The target was an HPt domain-containing protein.

Target sequence: MDYDLSSLEELFGKDSDDFKDILKSFIVDYDQRYPLLEKAVKERDFEQISKLAHAFKSVVGNFNLQELIEISKKIEYFGKNRILNDEESTLDALFIQFSEKIKDFRKYIENRYDLK

Starting minibinder: PSDEMIEEGVKEGLEIAKEIKEEKPLSALTIEKGLRRSKRKRLFKPLNKFLYMLASNTDEPKTKEIIYRIIRAIAPLL

Here is the predicted structure of the unmutated complex.
């Protein structure tokens, strides 16, 4: 899966300390919020689901992660409206997709930009 | 555009961004910090591209409007 970080790379320089700091800050945001969203989905805490999905939508939007933007929007909508299932998806299926894709991006930036 | 016009455009954009009152994740704060520290002051085309990307990725009308205000503020510098 190819990611499009060109807007940030061109703005800051792909080899700059500022760009690396931005990518590291994504990992901090992920580490802080992913376990909370996972717990909220498991417990059906719809207020936390909507709040955390909203925050993730903003984070992934800054990195132009199109699929994650759409999945985050759907999870937020399910949280706001207290939905478990609709005609197209389930909350659990949406979270599984979210989990797979956000972990893939986290791994991608760690490997490509040597963030260890 | 002159160095003074470039500095003013960047400064205005960052001041408009401060009007966003939402709790911000660290990645958003780190991007803002990078913009304030940037030695790439004359790269308004990349900034314009980034702002259009943010606007397209944002569905909140208030946030979208603020981003477009910033885009308009830097437009004379492109």
């Amino acid at each position: 899966m190819d990611y499009d970080l060109s807007s940030l790379e061109e703005l800051f320089g792909k080899d700059s300390d500022d760009f690396k700091d931005i990518l590291k800050s994504f990992i901090v945001d992920y580490d802080q919020r992913y376990p909370l969203l996972e717990k909220a989905v498991k417990e059906r805490d719809f207020e936390q689901i909507s709040k955390l999905a909203h925050a993730f939508k903003s984070v992934v939007g800054n990195f132009n992660l199109q699929e994650l933007i759409e999945i985050s929007k759907k999870i937020e909508y399910f949280g706001k409206n207290r939905i478990l299932n609709d005609e197209e998806s389930t909350l659990d299926a949406l979270f599984i997709q979210f989990s797979e894709k956000i972990k893939d991006f986290r791994k991608y930036i760690e490997n490509r930009y040597d963030l260890k | 555009p002159s160095d003074e016009m470039i500095e003013e455009g960047v400064k205005e954009g960052l001041e408009i961004a401060k009007e966003i009152k939402e709790e911000k994740p660290l990645s958003a704060l780190t991007i803002e910090k990078g913009l304030r520290r940037s030695k790439r002051k004359r790269l308004f085309k990349p900034l314009n591209k980034f702002l259009y990307m943010l606007a397209s990725n944002t569905d909140e009308p208030k946030t979208k409007e603020i981003i477009y205000r910033i885009i308009r503020a830097i437009a004379p510098l492109l």

All structures and binding outcomes here were predicted, not measured.

In round 1, T30L and F50V produced looser predicted binding than the starting design, which remained the reference (the best design so far). The binder's Thr30, in helix 2, had rested against target Asp21, Ile22 and Ser25, and its Phe50, in helix 3, against target Ser7, Leu8 and Leu11. The variant could not be placed reliably. Valine may have been too short to cover the leucines, but the substitutions were not tested separately.

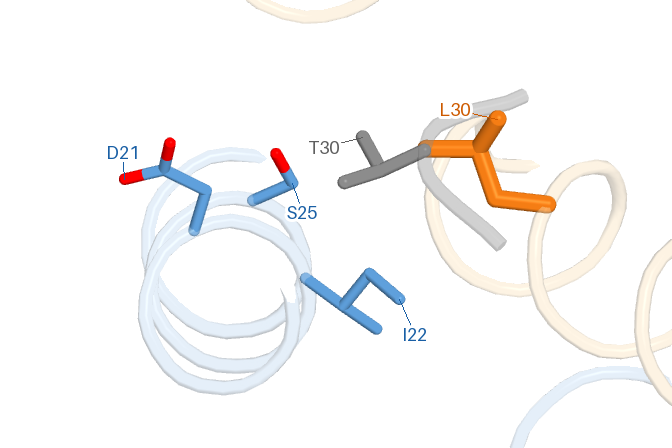
T30L is shown with target Asp21, Ile22 and Ser25, the old side chain in gray, the new one in orange and target residues in blue. Here and below, any dashes link polar atoms that lie close in one sampled model; the description keeps to bonds found in a majority of the models.

Round 2 evaluated L35A with L54F, and the result was predicted to be a far looser binder than the reference. Binder Leu35 had contacted target Leu11 and Phe12, while binder Leu54 lay against target Asn62. No dependable pose emerged. Alanine plausibly left the hydrophobic patch uncovered, and the bulkier phenylalanine may also have fitted poorly.

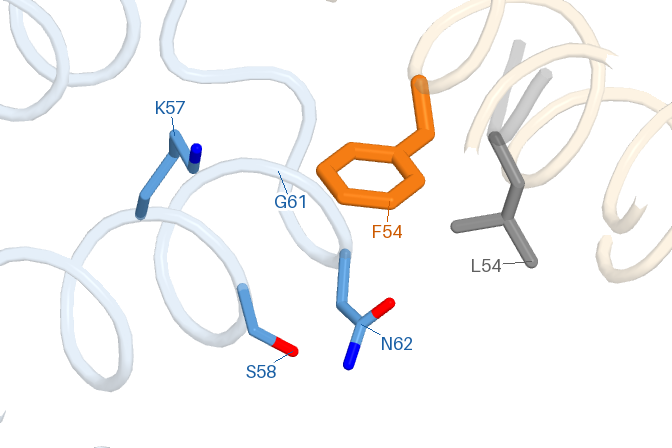
L54F is laid onto the earlier design's pose beside target Lys57, Ser58, Gly61 and Asn62.

With P25F and T30N in round 3, the modelled interaction suffered badly. In binder helix 2, Pro25 had touched target Val59, and Thr30 had sat against target Ile22 and its neighbors. The variant's position was uncertain, so crowding by the new ring and loss of threonine's methyl group were only possible explanations.

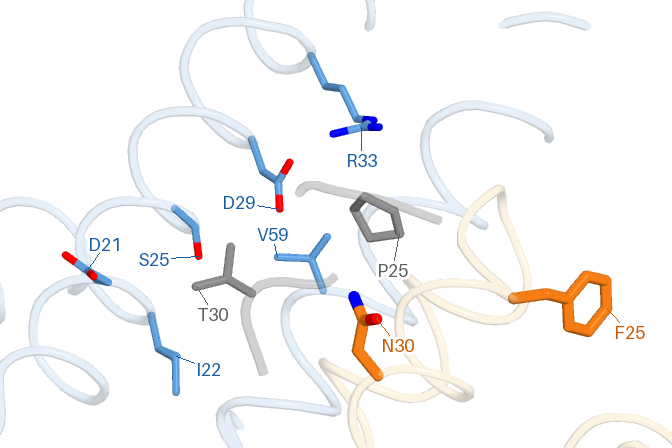
P25F and T30N are laid onto the earlier pose with target Asp21, Ile22, Ser25, Asp29, Arg33 and Val59.

In round 4, K49E and F50G gave weaker predicted binding than the reference. Binder Lys49 had made a hydrogen bond to target Ser6 and a salt bridge to target Glu10, which a glutamate would be expected to repel. Glycine removed the ring that had covered target Leu8 and Leu11, and it also tends to destabilize helices. Either change could explain why the variant found no well-defined pose.

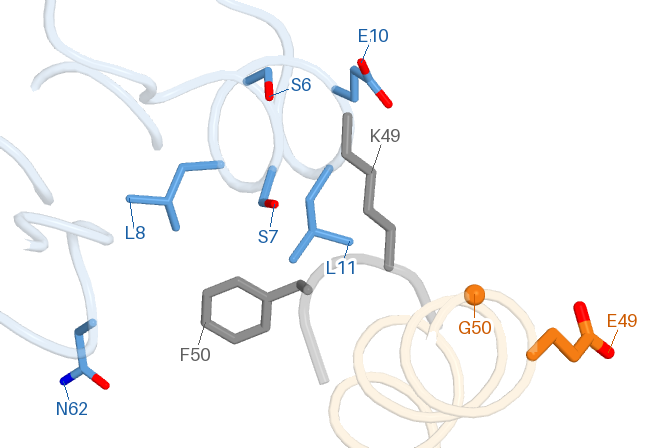
F50G and K49E are overlaid on the earlier pose with target Ser6, Ser7, Leu8, Glu10, Leu11 and Asn62.

Round 5 tested I31E with L35H and yielded a much weaker predicted binder, with no reliable placement. Binder Ile31 had nestled among target Leu8, Phe12, Ile22 and Asn62, a helical turn from binder Leu35. Bringing a charge and a polar ring to this largely oily surface probably cost hydration without offering suitable partners in return.

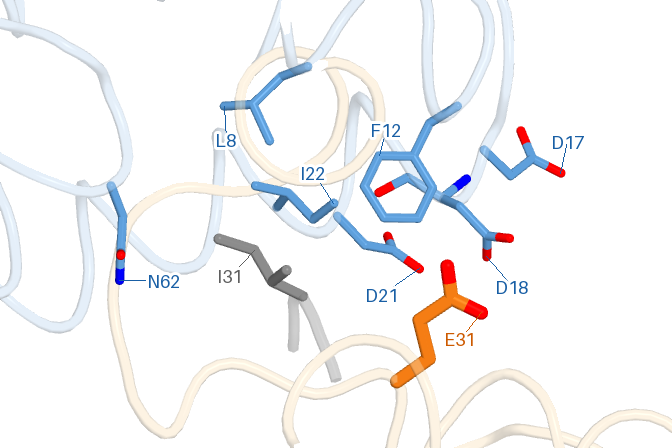
I31E is overlaid on the earlier pose among target Leu8, Phe12, Asp17, Asp18, Asp21, Ile22 and Asn62.

In round 6, the computed interaction between the target and the L35K, K49L variant suffered greatly. The pair put a charge where the binder had met target Leu11 and Phe12, and removed the charge that had paired with target Glu10. The pose was unresolved. Every variant that replaced binder Leu35 fared far worse, suggesting that leucine mattered in the starting design, although each carried a second substitution.

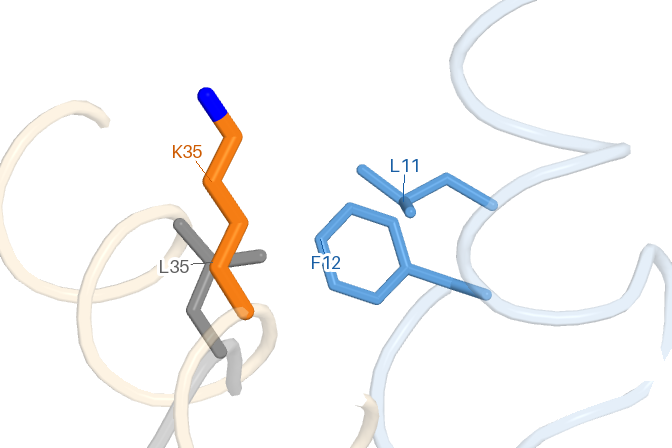
L35K is shown with target Leu11 and Phe12.

In round 7, R37Q and F50Y produced tighter predicted binding, and the variant became the reference. Binder Tyr50 kept the ring's contacts with target Ser7, Leu8 and Leu11 and added a hydrogen bond to the backbone of target Asn62. Binder Gln37 gave up arginine's salt bridge to target Asp18 and found no lasting partner, while binder Ile31 lost touch with target Asn62. The tyrosine hydroxyl seemed the likelier source of the gain, though it was not tested alone.

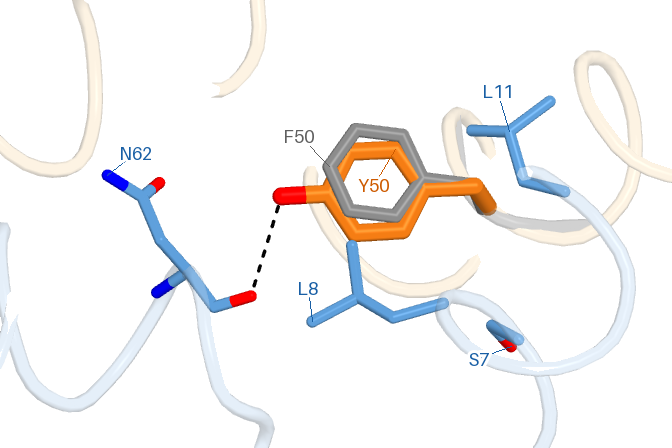
F50Y is shown with target Ser7, Leu8, Leu11 and Asn62.

Round 8 evaluated T30D with N57L, and the result was predicted to bind far more loosely than the new reference. Binder Asn57, in helix 3, had formed hydrogen bonds with target Asn64, Gln66 and the Gly61 backbone, which a leucine side chain cannot do. Aspartate at binder position 30 would sit near the target's acidic Asp21 and nonpolar Ile22. Both were plausible penalties, but there was no trustworthy pose to check them against.

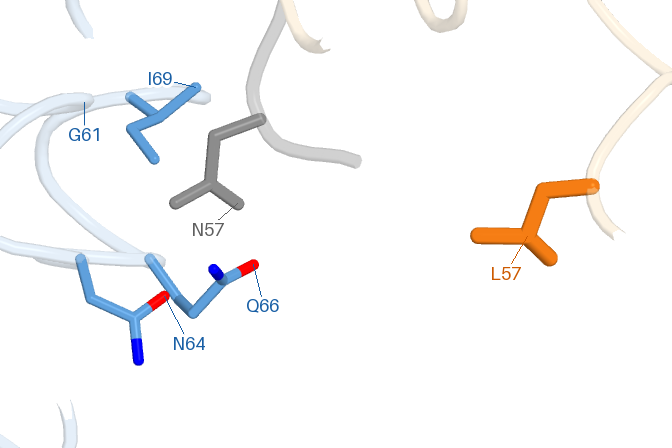
N57L is laid onto the earlier pose with target Gly61, Asn64, Gln66 and Ile69.

With Q37R and R42G in round 9, the predicted interaction benefited greatly, and both were carried forward in the reference. The restored binder Arg37 now lay against target Phe12 and hydrogen-bonded to the backbones of target Leu11 and Phe12. Binder position 42, in a loop, had no persistent contact before or after.

The binder also shifted. Its Lys24 gained a hydrogen bond to target Ser58, its Leu26 left target Val28 and Asp29 for target Phe26 and Asn62, and its Pro25 left target Val59. Glycine may have let the loop adopt a shape that suited this pose, but its share could not be separated from arginine's.

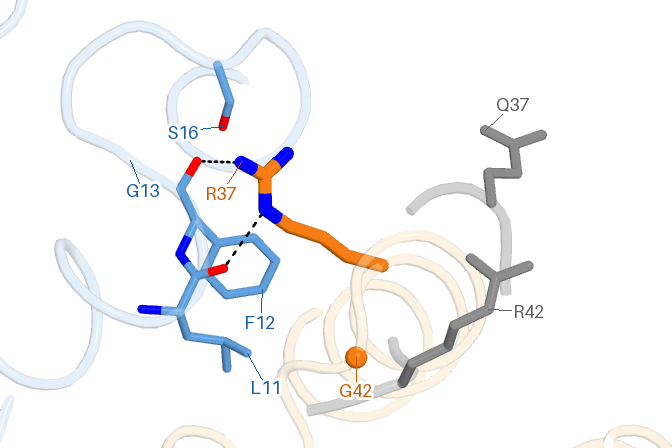
Q37R and R42G are shown with target Leu11, Phe12, Gly13 and Ser16, the old binder laid onto the new pose.

In round 10, M53H and N57V gave looser modelled binding than the reference. Binder His53 kept methionine's contact with target Asn64 and added hydrogen bonds to that residue and the target Gly61 backbone. Binder Val57 still touched target Gly61 and Ile69 but lacked asparagine's hydrogen bonds, and binder Lys49 lost its salt bridge to target Glu10. Histidine's new bonds apparently did not make up for these losses.

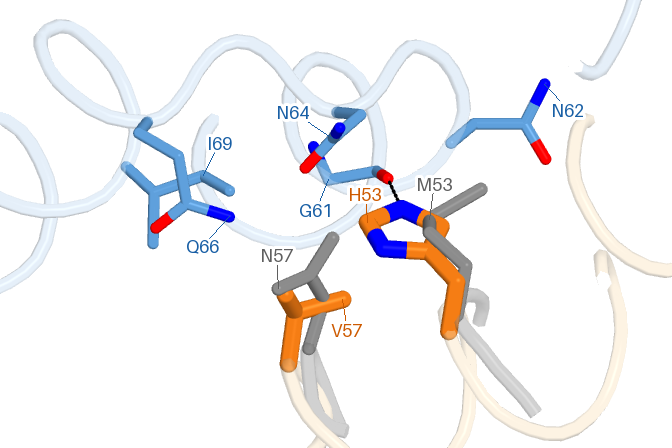
N57V and M53H are shown with target Gly61, Asn62, Asn64, Gln66 and Ile69.

Round 11 tested L26A with L54F and yielded a weaker predicted binder. Binder Leu26 had fitted among target Ile22, Phe26, Asn62 and Phe63, whereas alanine only grazed target Ser25 and Asn62. Hydrogen bonds from binder Lys24 and Ser27 also disappeared. Binder Phe54 reached target Gly61 as well as Asn62, which was probably a poor exchange for vacating a hydrophobic hollow.

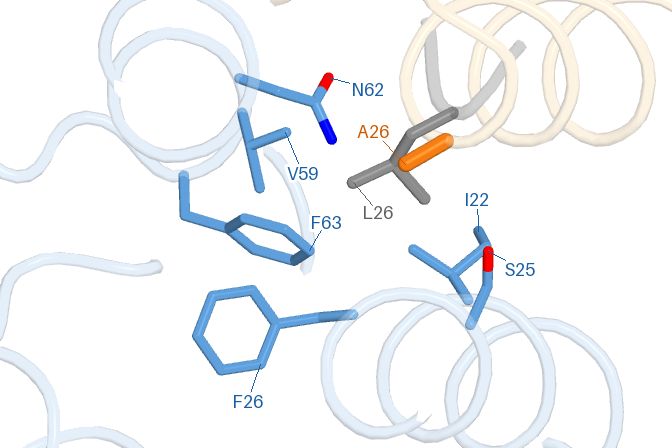
L26A is shown among target Ile22, Ser25, Phe26, Val59, Asn62 and Phe63.

With Y50W and Y52K in round 12, the predicted interaction was essentially unaffected, so the reference stood. Binder Trp50 retained the contact with target Leu8 and the hydrogen bond to the target Asn62 backbone, suggesting that another aromatic donor could serve here. It also leaned on target Ser7 and Asn62, while binder Lys24 lost its bond to target Ser58. Binder position 52 did not engage the target in either form.

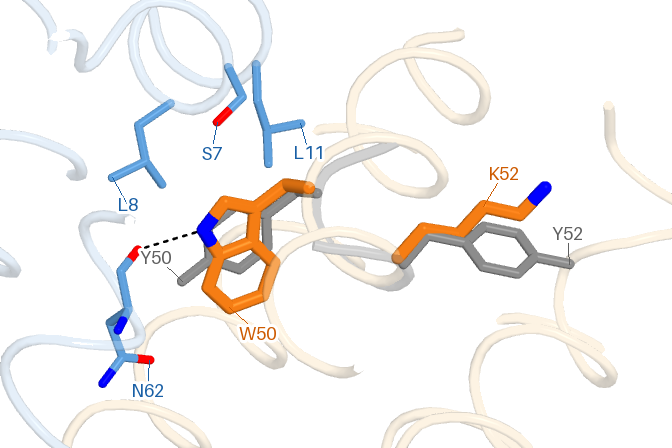
Y50W and Y52K are shown with target Ser7, Leu8, Leu11 and Asn62.

In round 13, T30L and R37W produced roughly equivalent computed binding and were not kept. Binder Leu30 added target Asn62 to threonine's contacts with target Phe12 and Ile22. Binder Trp37 kept the hydrogen bond to the target Leu11 backbone, lost that to Phe12, and spread over target Phe12, Ser16 and Asp18. Packing elsewhere was both gained and lost, and the changes may have balanced out. Leucine at position 30 was thus tolerated here, with a different reference and partner substitution than in round 1.

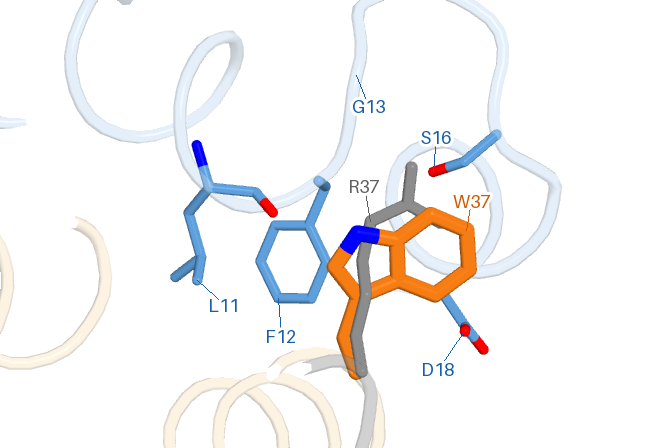
R37W is shown with target Leu11, Phe12, Gly13, Ser16 and Asp18.

Round 14 evaluated P46S with D59E, and the result was predicted to bind about as tightly as the reference, which was retained. Binder Ser46 kept proline's contact with target Leu11 but not with Glu10. In a binder loop, the longer Glu59 formed salt bridges with target Lys73 as well as Lys57, but also approached target Glu76. That repulsion may have offset the added attraction.

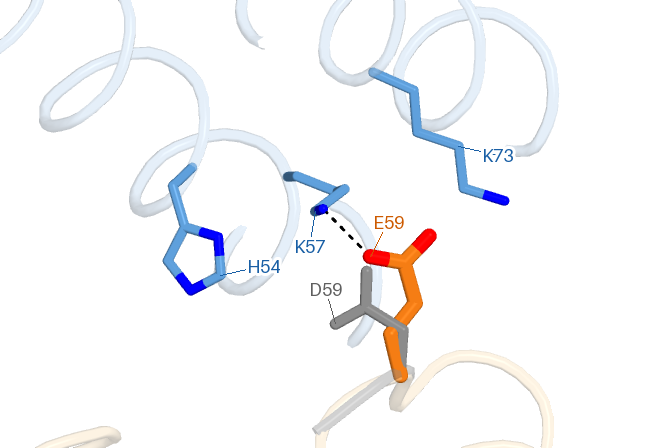
D59E is shown with target His54, Lys57 and Lys73.

With L29I and K49R in round 15, the modelled interaction was little changed, and neither was adopted. Binder Arg49 preserved the salt bridge to target Glu10, consistent with either positive side chain sufficing. Binder Ile29 lost leucine's contact with target Ile22, and binder Lys24 let go of target Ser58, with no evident net cost.

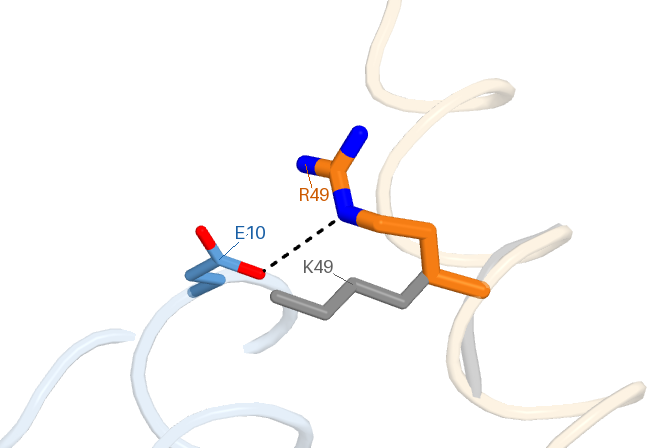
K49R is shown with target Glu10.

In round 16, K24H and Y52K gave predicted binding on a par with the reference, which stayed in place. Histidine at binder loop position 24 hydrogen-bonded to target Ser58 as lysine had, so this contact did not seem to require lysine. Binder Lys52 again found no stable partner on the target.

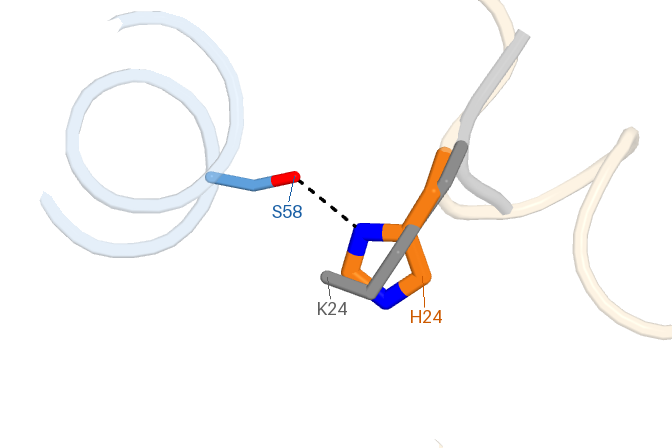
K24H is shown with target Ser58.

Round 17 tested L26D with R40N and yielded a looser predicted binder than the reference. Binder Asp26 abandoned leucine's packing with target Ile22, Phe26, Asn62 and Phe63 and sat near the like charge of target Asp29. Binder Asn40, short and neutral, lost arginine's salt bridge to target Asp18. Either loss could have contributed.

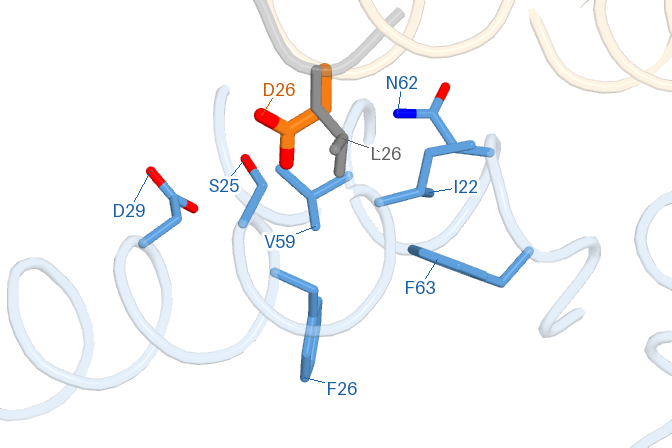
L26D is shown with target Ile22, Ser25, Phe26, Asp29, Val59, Asn62 and Phe63.

The best design overall came from round 9. It differed from the start only by R42G and F50Y, and was predicted to bind far more tightly, with a confidently modelled interface.

Final sequence: PSDEMIEEGVKEGLEIAKEIKEEKPLSALTIEKGLRRSKRKGLFKPLNKYLYMLASNTDEPKTKEIIYRIIRAIAPLL

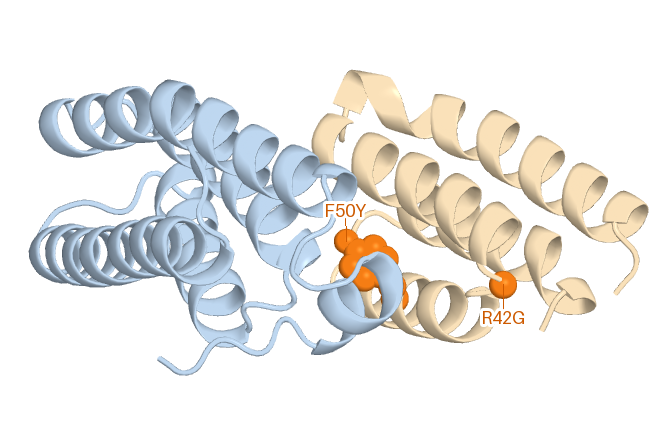
The whole final complex is shown with the target in pale blue, the binder in pale orange and the side chains that differ from the start as orange spheres.

The predictions favored a binder that covered the target's hydrophobic Leu8, Leu11, Phe12, Ile22, Phe26 and Phe63 and made polar contacts around them. On the binder, that meant leucine at position 26, threonine or leucine at 30, and an aromatic hydrogen-bond donor at 50 to reach the target Asn62 backbone. Arginine or tryptophan at 37 served against target Leu11 and Phe12, with glycine at loop position 42. Asparagine at 57 suited target Gly61, Asn64 and Gln66. Positive side chains at binder positions 40 and 49 matched target Asp18 and Glu10, respectively, and an acidic one at 59 matched target Lys57.

Because substitutions came in pairs, these preferences were inferences. The predictions disfavored variants with small or charged replacements for binder Leu26 or Leu35, an acid at 30 or 31, no ring at 50, a nonpolar residue at 57, phenylalanine at 25 or 54, or loss of the positive charge at 40 or 49.